Scientist: The target is uroporphyrinogen-III synthase from the Rhizobium/Agrobacterium group.

Target sequence: MRILVTRPEQSGQKTAQMLERLGHQPVLLPLAAPAHHPEEMLDRLARHEGALAVTSAVAIEGLAMLGDRLLPYLDRPLYAVGPATAKSAEKAGFRQVVASSGDGGALADTIALHHETAPILYLAGCPRAKTFEQRLTERQIPFTVCESYAMHPLVYDRDTLRRLLVDNPIDVVLLYSTQTARRFFDLPIFAEMPGLLSSPRILCLSEAIAATVPPQYRRHAQAARSADEASLLALLPRS

Starting minibinder: MELTDAMKQILSYVRENKLTAEEFAKFEYDYDFGFFYSEETGEVIQVDSDDPENYEKIGKDILENFDELLSR

Structure prediction before any mutation:
């Protein structure tokens, strides 16, 4: 079956590999990706002398885009929210990485123990948890925020959408997220050609995602019994 | 029940923000963006882990055992 996968590129490729092993034909149409601001981060690194703080490996990915221009900053202390983010920072070449236990409150507490003298430069994402900034404020730890990346919608031209969705009909759509589902149904091609969604099954990871399906397509929508990928893919026919 | 690192991170957020079971129940793990998200509030719970497929079960387990886990 031709199965549409709307997940971000990396996760979508893993799902596509599973679908191929099950004998299906995945069609990748990622609808969101991180939009990095590496030049803005570089400007902030040059203007601020304080230690760095990160709450996601995605911020580290953005720093890595600077290549050799990151080299002057690799000796700055970097506070990572947890082990996964710390591992990414070390891989990027940072020499003084301090890992916290994985939550923003613990990160702020860890920074407080090191008695940093200059304001912390927080390389933040959007959206993000509020806990780290709240605890820094409560502990009166000076900091400044750099919006290092944001989760951004991917836009496709009409010819690309026609090739993927019209020229070769889709049998199944997989939805893993309410935010992605809203973006999917908002694609302009469905307003222009409403018949494209008349026959595909819409398989949703959860009931909350199924509830986002427009009323005219809800009879084609089905939620997985459990909100995990194995339960979702179990709804597919054996090929 | 044994607490994983991911469970500890989520429970820390719940305690810090004094969430009720009803408020926590409004969060759903977003598999595409890799965090818990509440459409009602726009709030995010981030977890620093490489194993995202456990998060829906972790959220349900926390909710089903909310009073017990928050008393630890």
């Amino acid at each position: 079956m031709r199965i549409l996968v709307t997940r971000p590129e990396q996760s979508g490729q893993k799902t596509a590999q599973m679908l191929e092993r099950l004998g299906h034909q995945p069609v990748l149409l990622p609808l969101a990706a991180p939009a990095h601001h590496p030049e803005e981060m570089l400007d902030r690194l040059a203007r601020h002398e304080g230690a760095l703080a990160v709450t996601s490996a995605v911020a580290i990915e953005g720093l890595a885009m600077l290549g050799d221009r990151l080299l002057p900053y690799l000796d700055r202390p970097l506070y990572a929210v947890g082990p996964a983010t710390a591992k990414s920072a070390e891989k990027a070449g940072f020499r003084q990485v301090v890992a916290s236990s994985g939550d923003g409150g613990a990160l702020a507490d860890t920074i407080a123990l090191h008695h940093e003298t200059a304001p912390i430069l927080y390389l933040a994402g959007c959206p993000r948890a509020k806990t780290f900034e709240q605890r820094l404020t409560e502990r009166q730890i000076p900091f400044t925020v750099c919006e290092s990346y944001a989760m951004h919608p991917l836009v496709y031209d009409r010819d690309t959408l026609r090739r993927l969705l019209v020229d070769n009909p889709i049998d199944v759509v997989l939805l893993y997220s309410t935010q992605t589902a809203r973006r999917f149904f908002d694609l302009p091609i469905f307003a222009e050609m409403p018949g494209l969604l008349s026959s595909p099954r819409i398989l949703c990871l959860s009931e909350a995602i199924a509830a986002t399906v427009p009323p005219q397509y809800r009879r084609h929508a089905q939620a997985a019994r459990s909100a995990d990928e194995a339960s979702l893919l179990a709804l597919l026919p054996r090929s | 029940m044994e607490l994983t690192d991911a469970m500890k991170q989520i429970l820390s957020y719940v305690r810090e923000n004094k969430l009720t079971a009803e408020e926590f129940a409004k969060f759903e793990y977003d598999y595409d963006f890799g965090f818990f998200y509440s459409e009602e509030t726009g709030e995010v719970i981030q977890v620093d882990s490489d194993d995202p497929e456990n998060y829906e079960k972790i959220g349900k387990d926390i909710l089903e055992n909310f009073d017990e886990l928050l008393s630890r």

Colleague: Every structure and every rise, fall or lack of change in binding here is computed, not measured.

Scientist: What does p.Ser49Thr do in the first candidate?

Colleague: Predicted affinity increases, making this the running best. Loop residue Ser49 only grazes target Ala84, and threonine has no stable contact. Binder Glu43 newly leans on target Lys130, so the benefit may be indirect.

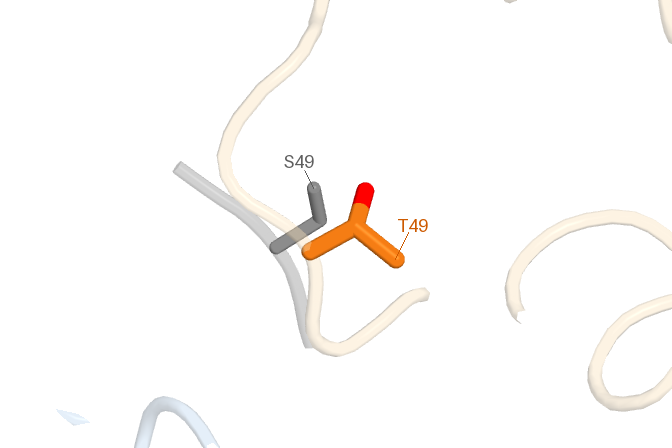
The p.Ser49Thr site, with old side chain gray and new orange; target residues, blue in close-ups, are too distant to appear. These views use one predicted model apiece and draw its polar contacts as dashes; the text goes by what most predictions agree on, which may be fewer bonds.

Scientist: And p.Ser12Thr, p.Tyr31Phe and p.Asp32Glu together?

Colleague: Predicted binding is sharply reduced, with no reliable pose. In the running best, helical Ser12 hydrogen-bonds to target Asp103, while the loop's Tyr31 backbone and Asp32 carboxylate hold target Arg7. Even conservative changes may upset that geometry, though their effects are inseparable here.

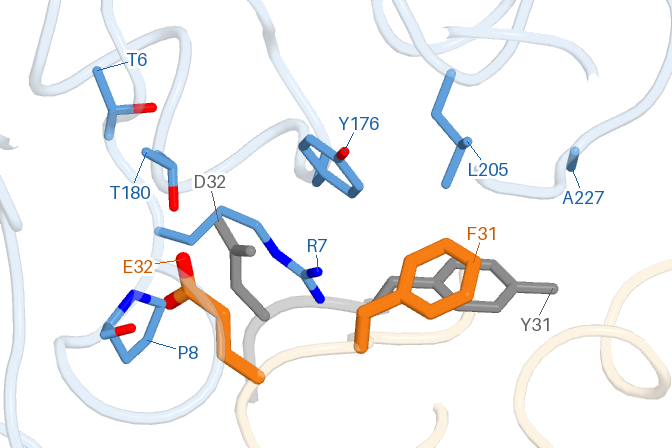
Mutations p.Asp32Glu and p.Tyr31Phe overlaid on the earlier pose, near target Arg7, Thr180 and Leu205.

Scientist: What about p.Gln46Glu?

Colleague: Predicted binding is essentially unchanged, so Gln46 stays. This loop residue still touches target Ala129 but loses the hydrogen bond to its backbone, which seems dispensable.

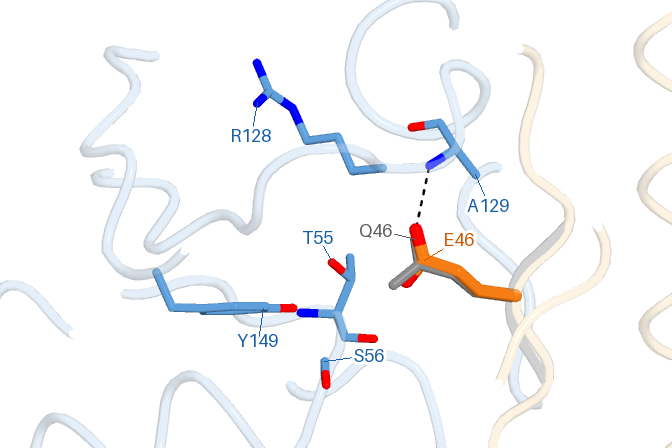
Mutation p.Gln46Glu near target Arg128 and Ala129.

Scientist: How do p.Gln9Asn, p.Tyr37His and p.Val44Ile fare?

Colleague: Predicted affinity is lower. Asn9 still meets target Gly102, and the larger strand residue Ile44 adds target Ala129. However, His37 hardly reaches target Gln179, where tyrosine rested, and the first helix loses contacts with target Thr131. Those losses may outweigh the gain.

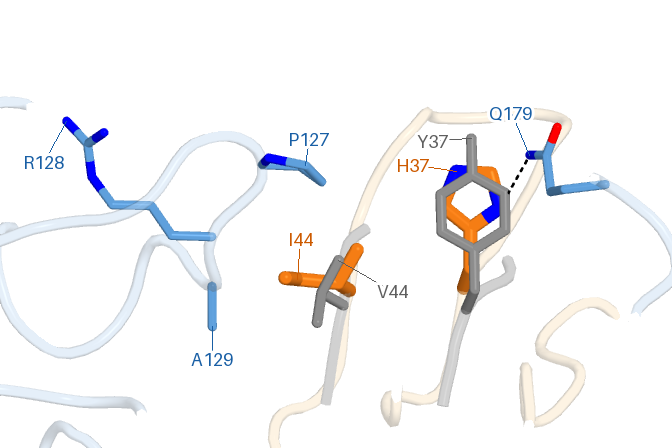
Mutations p.Val44Ile and p.Tyr37His with target Pro127, Arg128, Ala129 and Gln179.

Scientist: Suppose we combine p.Tyr13Glu, p.Glu39Asp and p.Gln46Met?

Colleague: Computed binding goes down steeply, and no trustworthy pose emerges. Shortening loop residue Glu39 could strain its salt bridge with target Arg182. Methionine cannot replace Gln46's hydrogen bond, and helical position 13 trades a ring for a charge near target Thr131. Any could contribute.

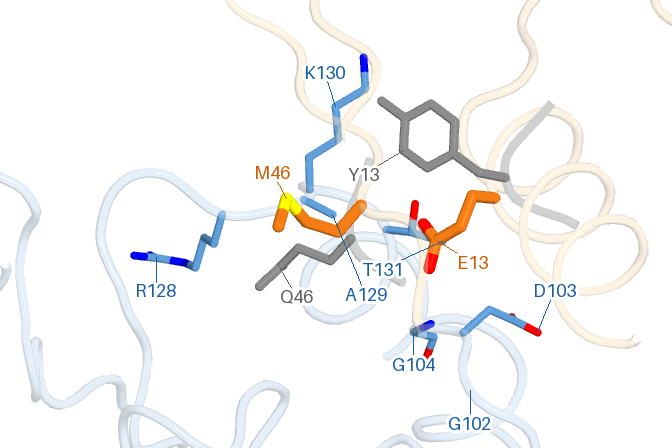
Mutations p.Gln46Met and p.Tyr13Glu overlaid on the earlier pose, near target Ala129, Lys130 and Thr131.

Scientist: What happens with p.Tyr31Met alone?

Colleague: It is predicted to diminish binding greatly. Methionine keeps target Leu205 and adds Tyr176, but its backbone bond to target Arg7 disappears. Binder Asp30 and Gln46 also lose their bonds to target Gln179 and Ala129, suggesting that this candidate seats differently.

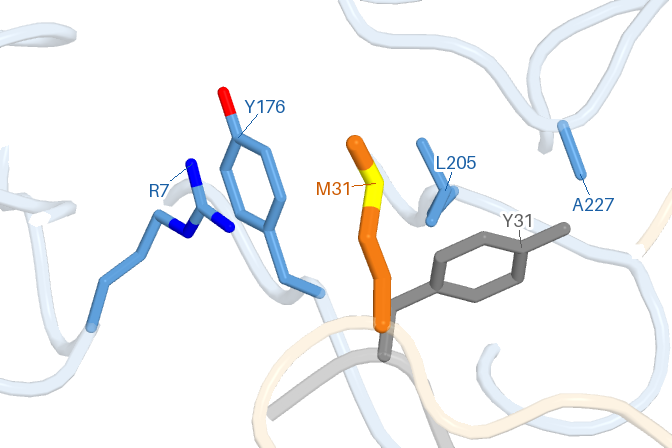
Mutation p.Tyr31Met among target Arg7, Tyr176, Leu205 and Ala227.

Scientist: And p.Pro52Glu?

Colleague: Predicted affinity is about level, and the running best stands. Neither residue at this loop position makes lasting target contact.

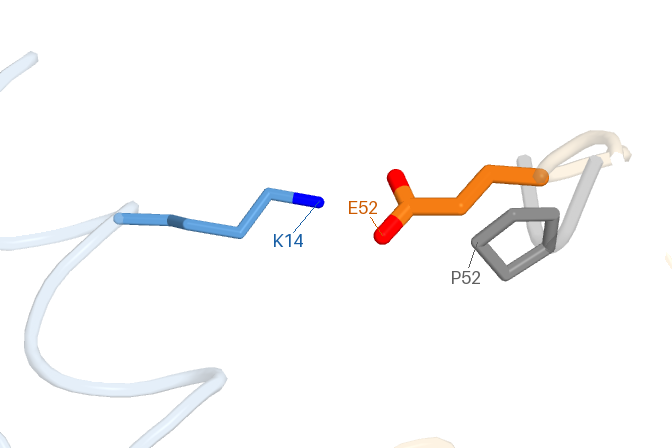
Mutation p.Pro52Glu with target Lys14.

Scientist: What comes of p.Asp32Tyr, p.Phe33His and p.Glu56Leu?

Colleague: Predicted affinity decreases drastically, leaving no dependable pose. Tyrosine cannot reproduce Asp32's salt bridge with target Arg7, a plausible cause. But Phe33's contact with target Met151 and helical Glu56's backbone bond to target Ala227 are also at stake.

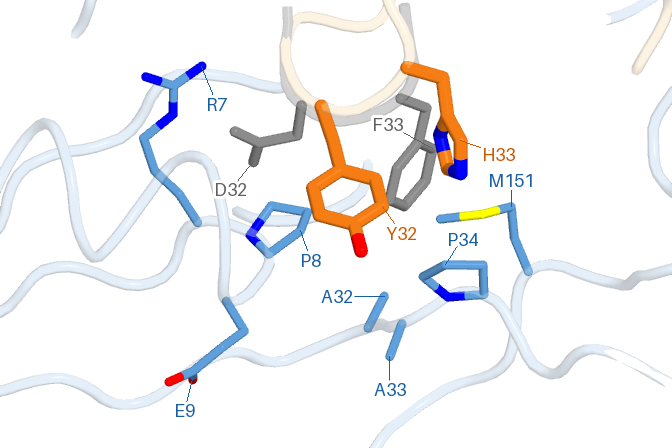
Mutations p.Asp32Tyr and p.Phe33His overlaid on the earlier pose, near target Arg7, Pro8 and Met151.

Scientist: How about p.Glu39Lys, p.Gln46Ser and p.Glu53Lys?

Colleague: Predicted binding is reduced. Lys39 puts a positive charge beside target Arg182, replacing attraction with likely repulsion. The short Ser46 only brushes target Ala129, while loop position 53 has no steady contact either way.

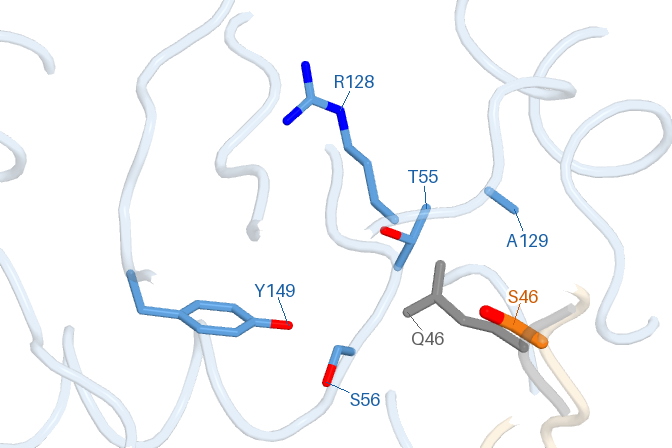
Mutation p.Gln46Ser near target Arg128 and Ala129.

Scientist: What do p.Asn17Gln, p.Phe33Glu and p.Phe35Tyr give?

Colleague: Computed binding goes up, and all three enter the running best. Helical Gln17 reaches further than asparagine, exchanging a hydrogen bond to target Thr131 for bonds to Lys130 and Gln134. Glu33 keeps target Met151 and pairs with Arg183. On the strand, Tyr35 retains target Pro127 and adds a hydrogen bond to Gln179. Each looks useful, but none is isolated.

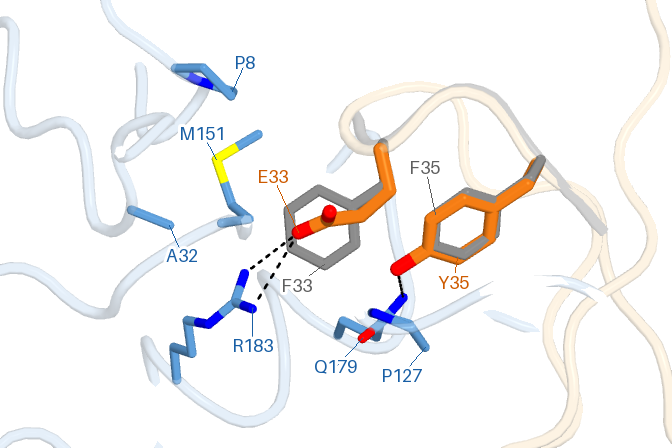
Mutations p.Phe33Glu and p.Phe35Tyr with target Pro127, Met151, Gln179 and Arg183.

Scientist: And p.Gln9Tyr, p.Glu28Val and p.Asp30Asn?

Colleague: Predicted affinity is much lower. Helical Tyr9 still bonds to target Ser101, but on the first strand, Val28 and Asn30 give up hydrogen bonds to target Ser206 and Ser177, respectively. Binder Tyr31 also releases target Arg7. This polar patch may prefer the original carboxylates.

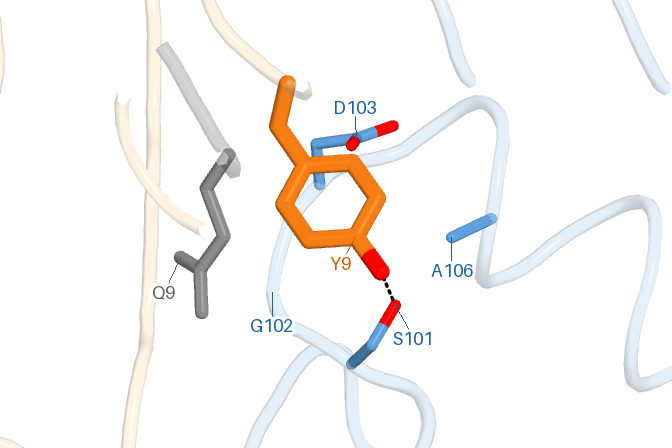
Mutation p.Gln9Tyr beside target Ser101, Gly102 and Asp103.

Scientist: Where do p.Ser12Glu, p.Tyr37Met and p.Glu43Gln lead?

Colleague: To a large decrease in predicted affinity. Glu12 loses serine's hydrogen bond and sets an acid against target Asp103. On the strands, Met37 scarcely meets target Gln179, and neutral Gln43 forfeits the salt bridge with target Lys130. All three look unfavorable.

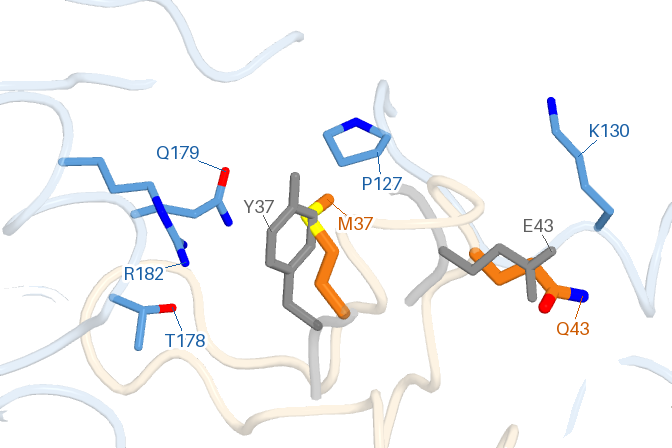
Mutations p.Tyr37Met and p.Glu43Gln near target Lys130, Gln179 and Arg182.

Scientist: What does p.Ala25Ser do?

Colleague: Predicted binding is effectively unchanged, so it is not kept. This second-helix position has no persistent target contact with either side chain.

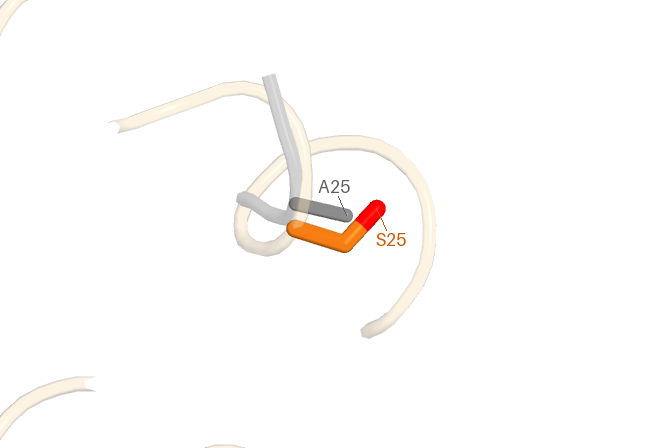
The p.Ala25Ser site, with no target residue close enough to draw.

Scientist: What about p.Tyr31Met with p.Asp50Val and p.Pro52Glu?

Colleague: Together they are predicted to boost binding and become the running best. Met31 lies against target Tyr176 and Leu205, this time keeping the backbone bond to Arg7. Loop position 50 moves from target Ala84 to Pro83, a reasonable nonpolar partner for valine, and Glu52 stays free. Methionine alone did badly in an earlier background, so context seems to matter, and Val50 cannot take sole credit.

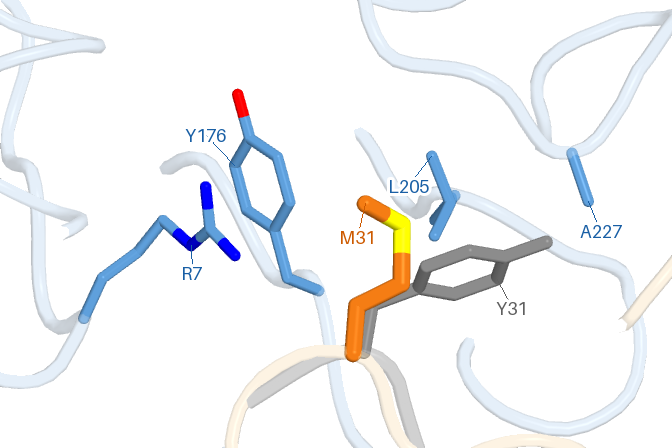
Mutation p.Tyr31Met with target Arg7, Tyr176, Leu205 and Ala227.

Scientist: And p.Ser12Asn, p.Tyr35Phe and p.Thr49Ser?

Colleague: Computed binding goes down. Asn12 still hydrogen-bonds to target Asp103 but nestles less closely, and Phe35 lacks the hydroxyl that bonds to target Gln179. Ser49 undoes an earlier gain, without an evident contact change. The blame cannot be divided.

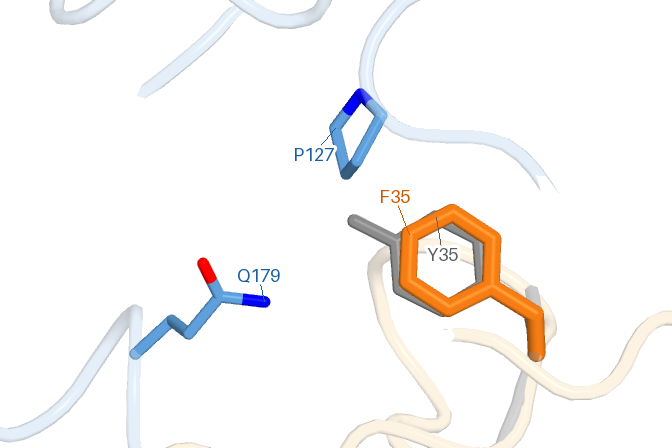
Mutation p.Tyr35Phe with target Pro127 and Gln179.

Scientist: How do p.Tyr13Phe, p.Asp32Ser and p.Glu56Tyr turn out?

Colleague: Predicted binding is severely reduced, with no credible pose. Serine lacks the charge Asp32 offers target Arg7. Tyr13 and Glu56, which rest against target Thr131 and Ala227, change too, so that explanation remains an inference.

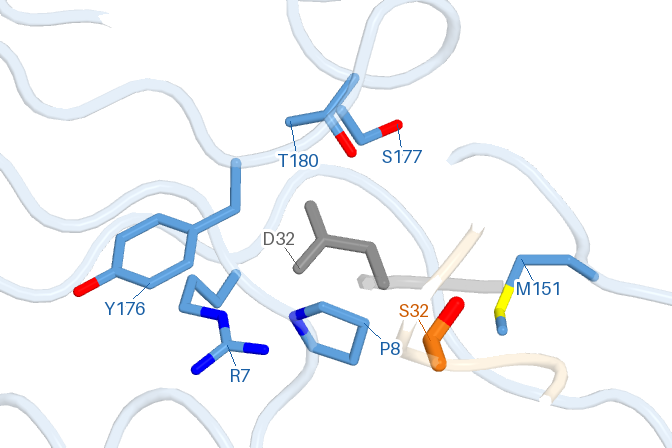
Mutation p.Asp32Ser overlaid on the earlier pose, near target Arg7, Ser177 and Thr180.

Scientist: What is the effect of p.Asp48Leu?

Colleague: Predicted affinity decreases markedly. Loop residue Asp48 hydrogen-bonds to the backbone of target Ala84 and Thr85, and to Thr85's side chain, apparently capping the start of a helix. Leucine is similarly shaped but cannot accept those bonds, and touches only target Val81. Binder Gln9 and Ser12 lose their hydrogen bonds too.

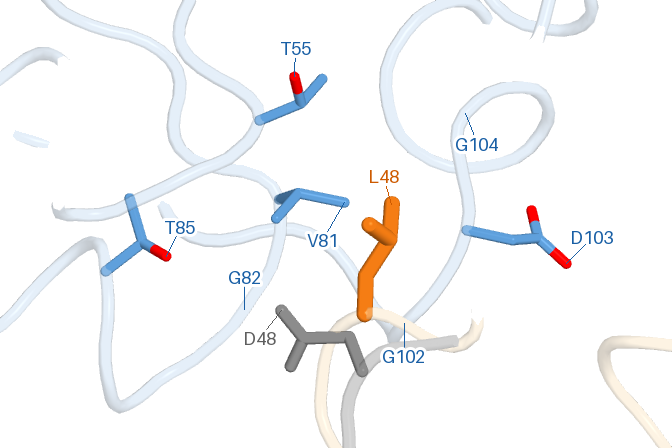
Mutation p.Asp48Leu near target Val81, Gly82 and Thr85.

Scientist: Which design is best overall?

Colleague: The one carrying p.Asn17Gln, p.Tyr31Met, p.Phe33Glu, p.Phe35Tyr, p.Ser49Thr, p.Asp50Val and p.Pro52Glu. Its predicted affinity is far higher than the starting design's, with a confidently modelled interface.

Final sequence: MELTDAMKQILSYVREQKLTAEEFAKFEYDMDEGYFYSEETGEVIQVDTVDEENYEKIGKDILENFDELLSR

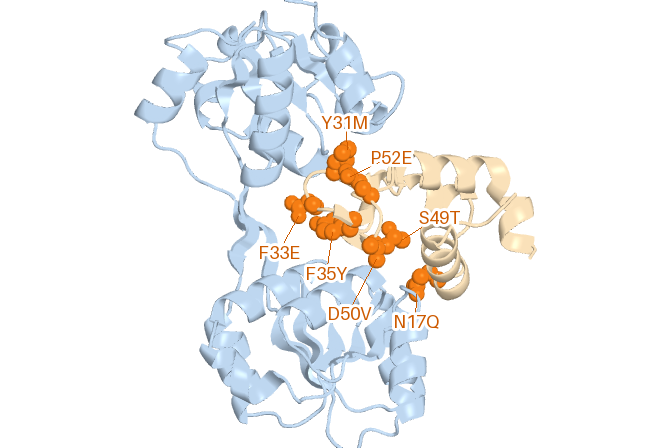
The final complex, target pale blue and binder pale orange, with side chains that differ from the start as orange spheres.

Scientist: So what does this target want from a binder?

Colleague: The predictions favor well-placed acids. Binder Asp48, capping the target helix at Ala84 and Thr85, has the most direct support. Asp32 at target Arg7 also looks central, although it only changes alongside other residues. Glu33, Glu39 and Glu43 meet target Arg183, Arg182 and Lys130, while Glu28 and Asp30 bond to target Ser206 and Ser177.

They also favor a small Ser12 at target Asp103, a long polar Gln17 at Lys130 and Gln134, and tyrosines at binder positions 35 and 37 by target Gln179. Threonine is preferred at 49. Nonpolar Met31 and Val50 fit target Leu205 and Pro83, but methionine's value depends on context.

The things to avoid are like charges facing target Arg182 or Asp103, nonpolar replacements for hydrogen-bonding acids, and changes that cost binder position 31 its backbone bond to target Arg7.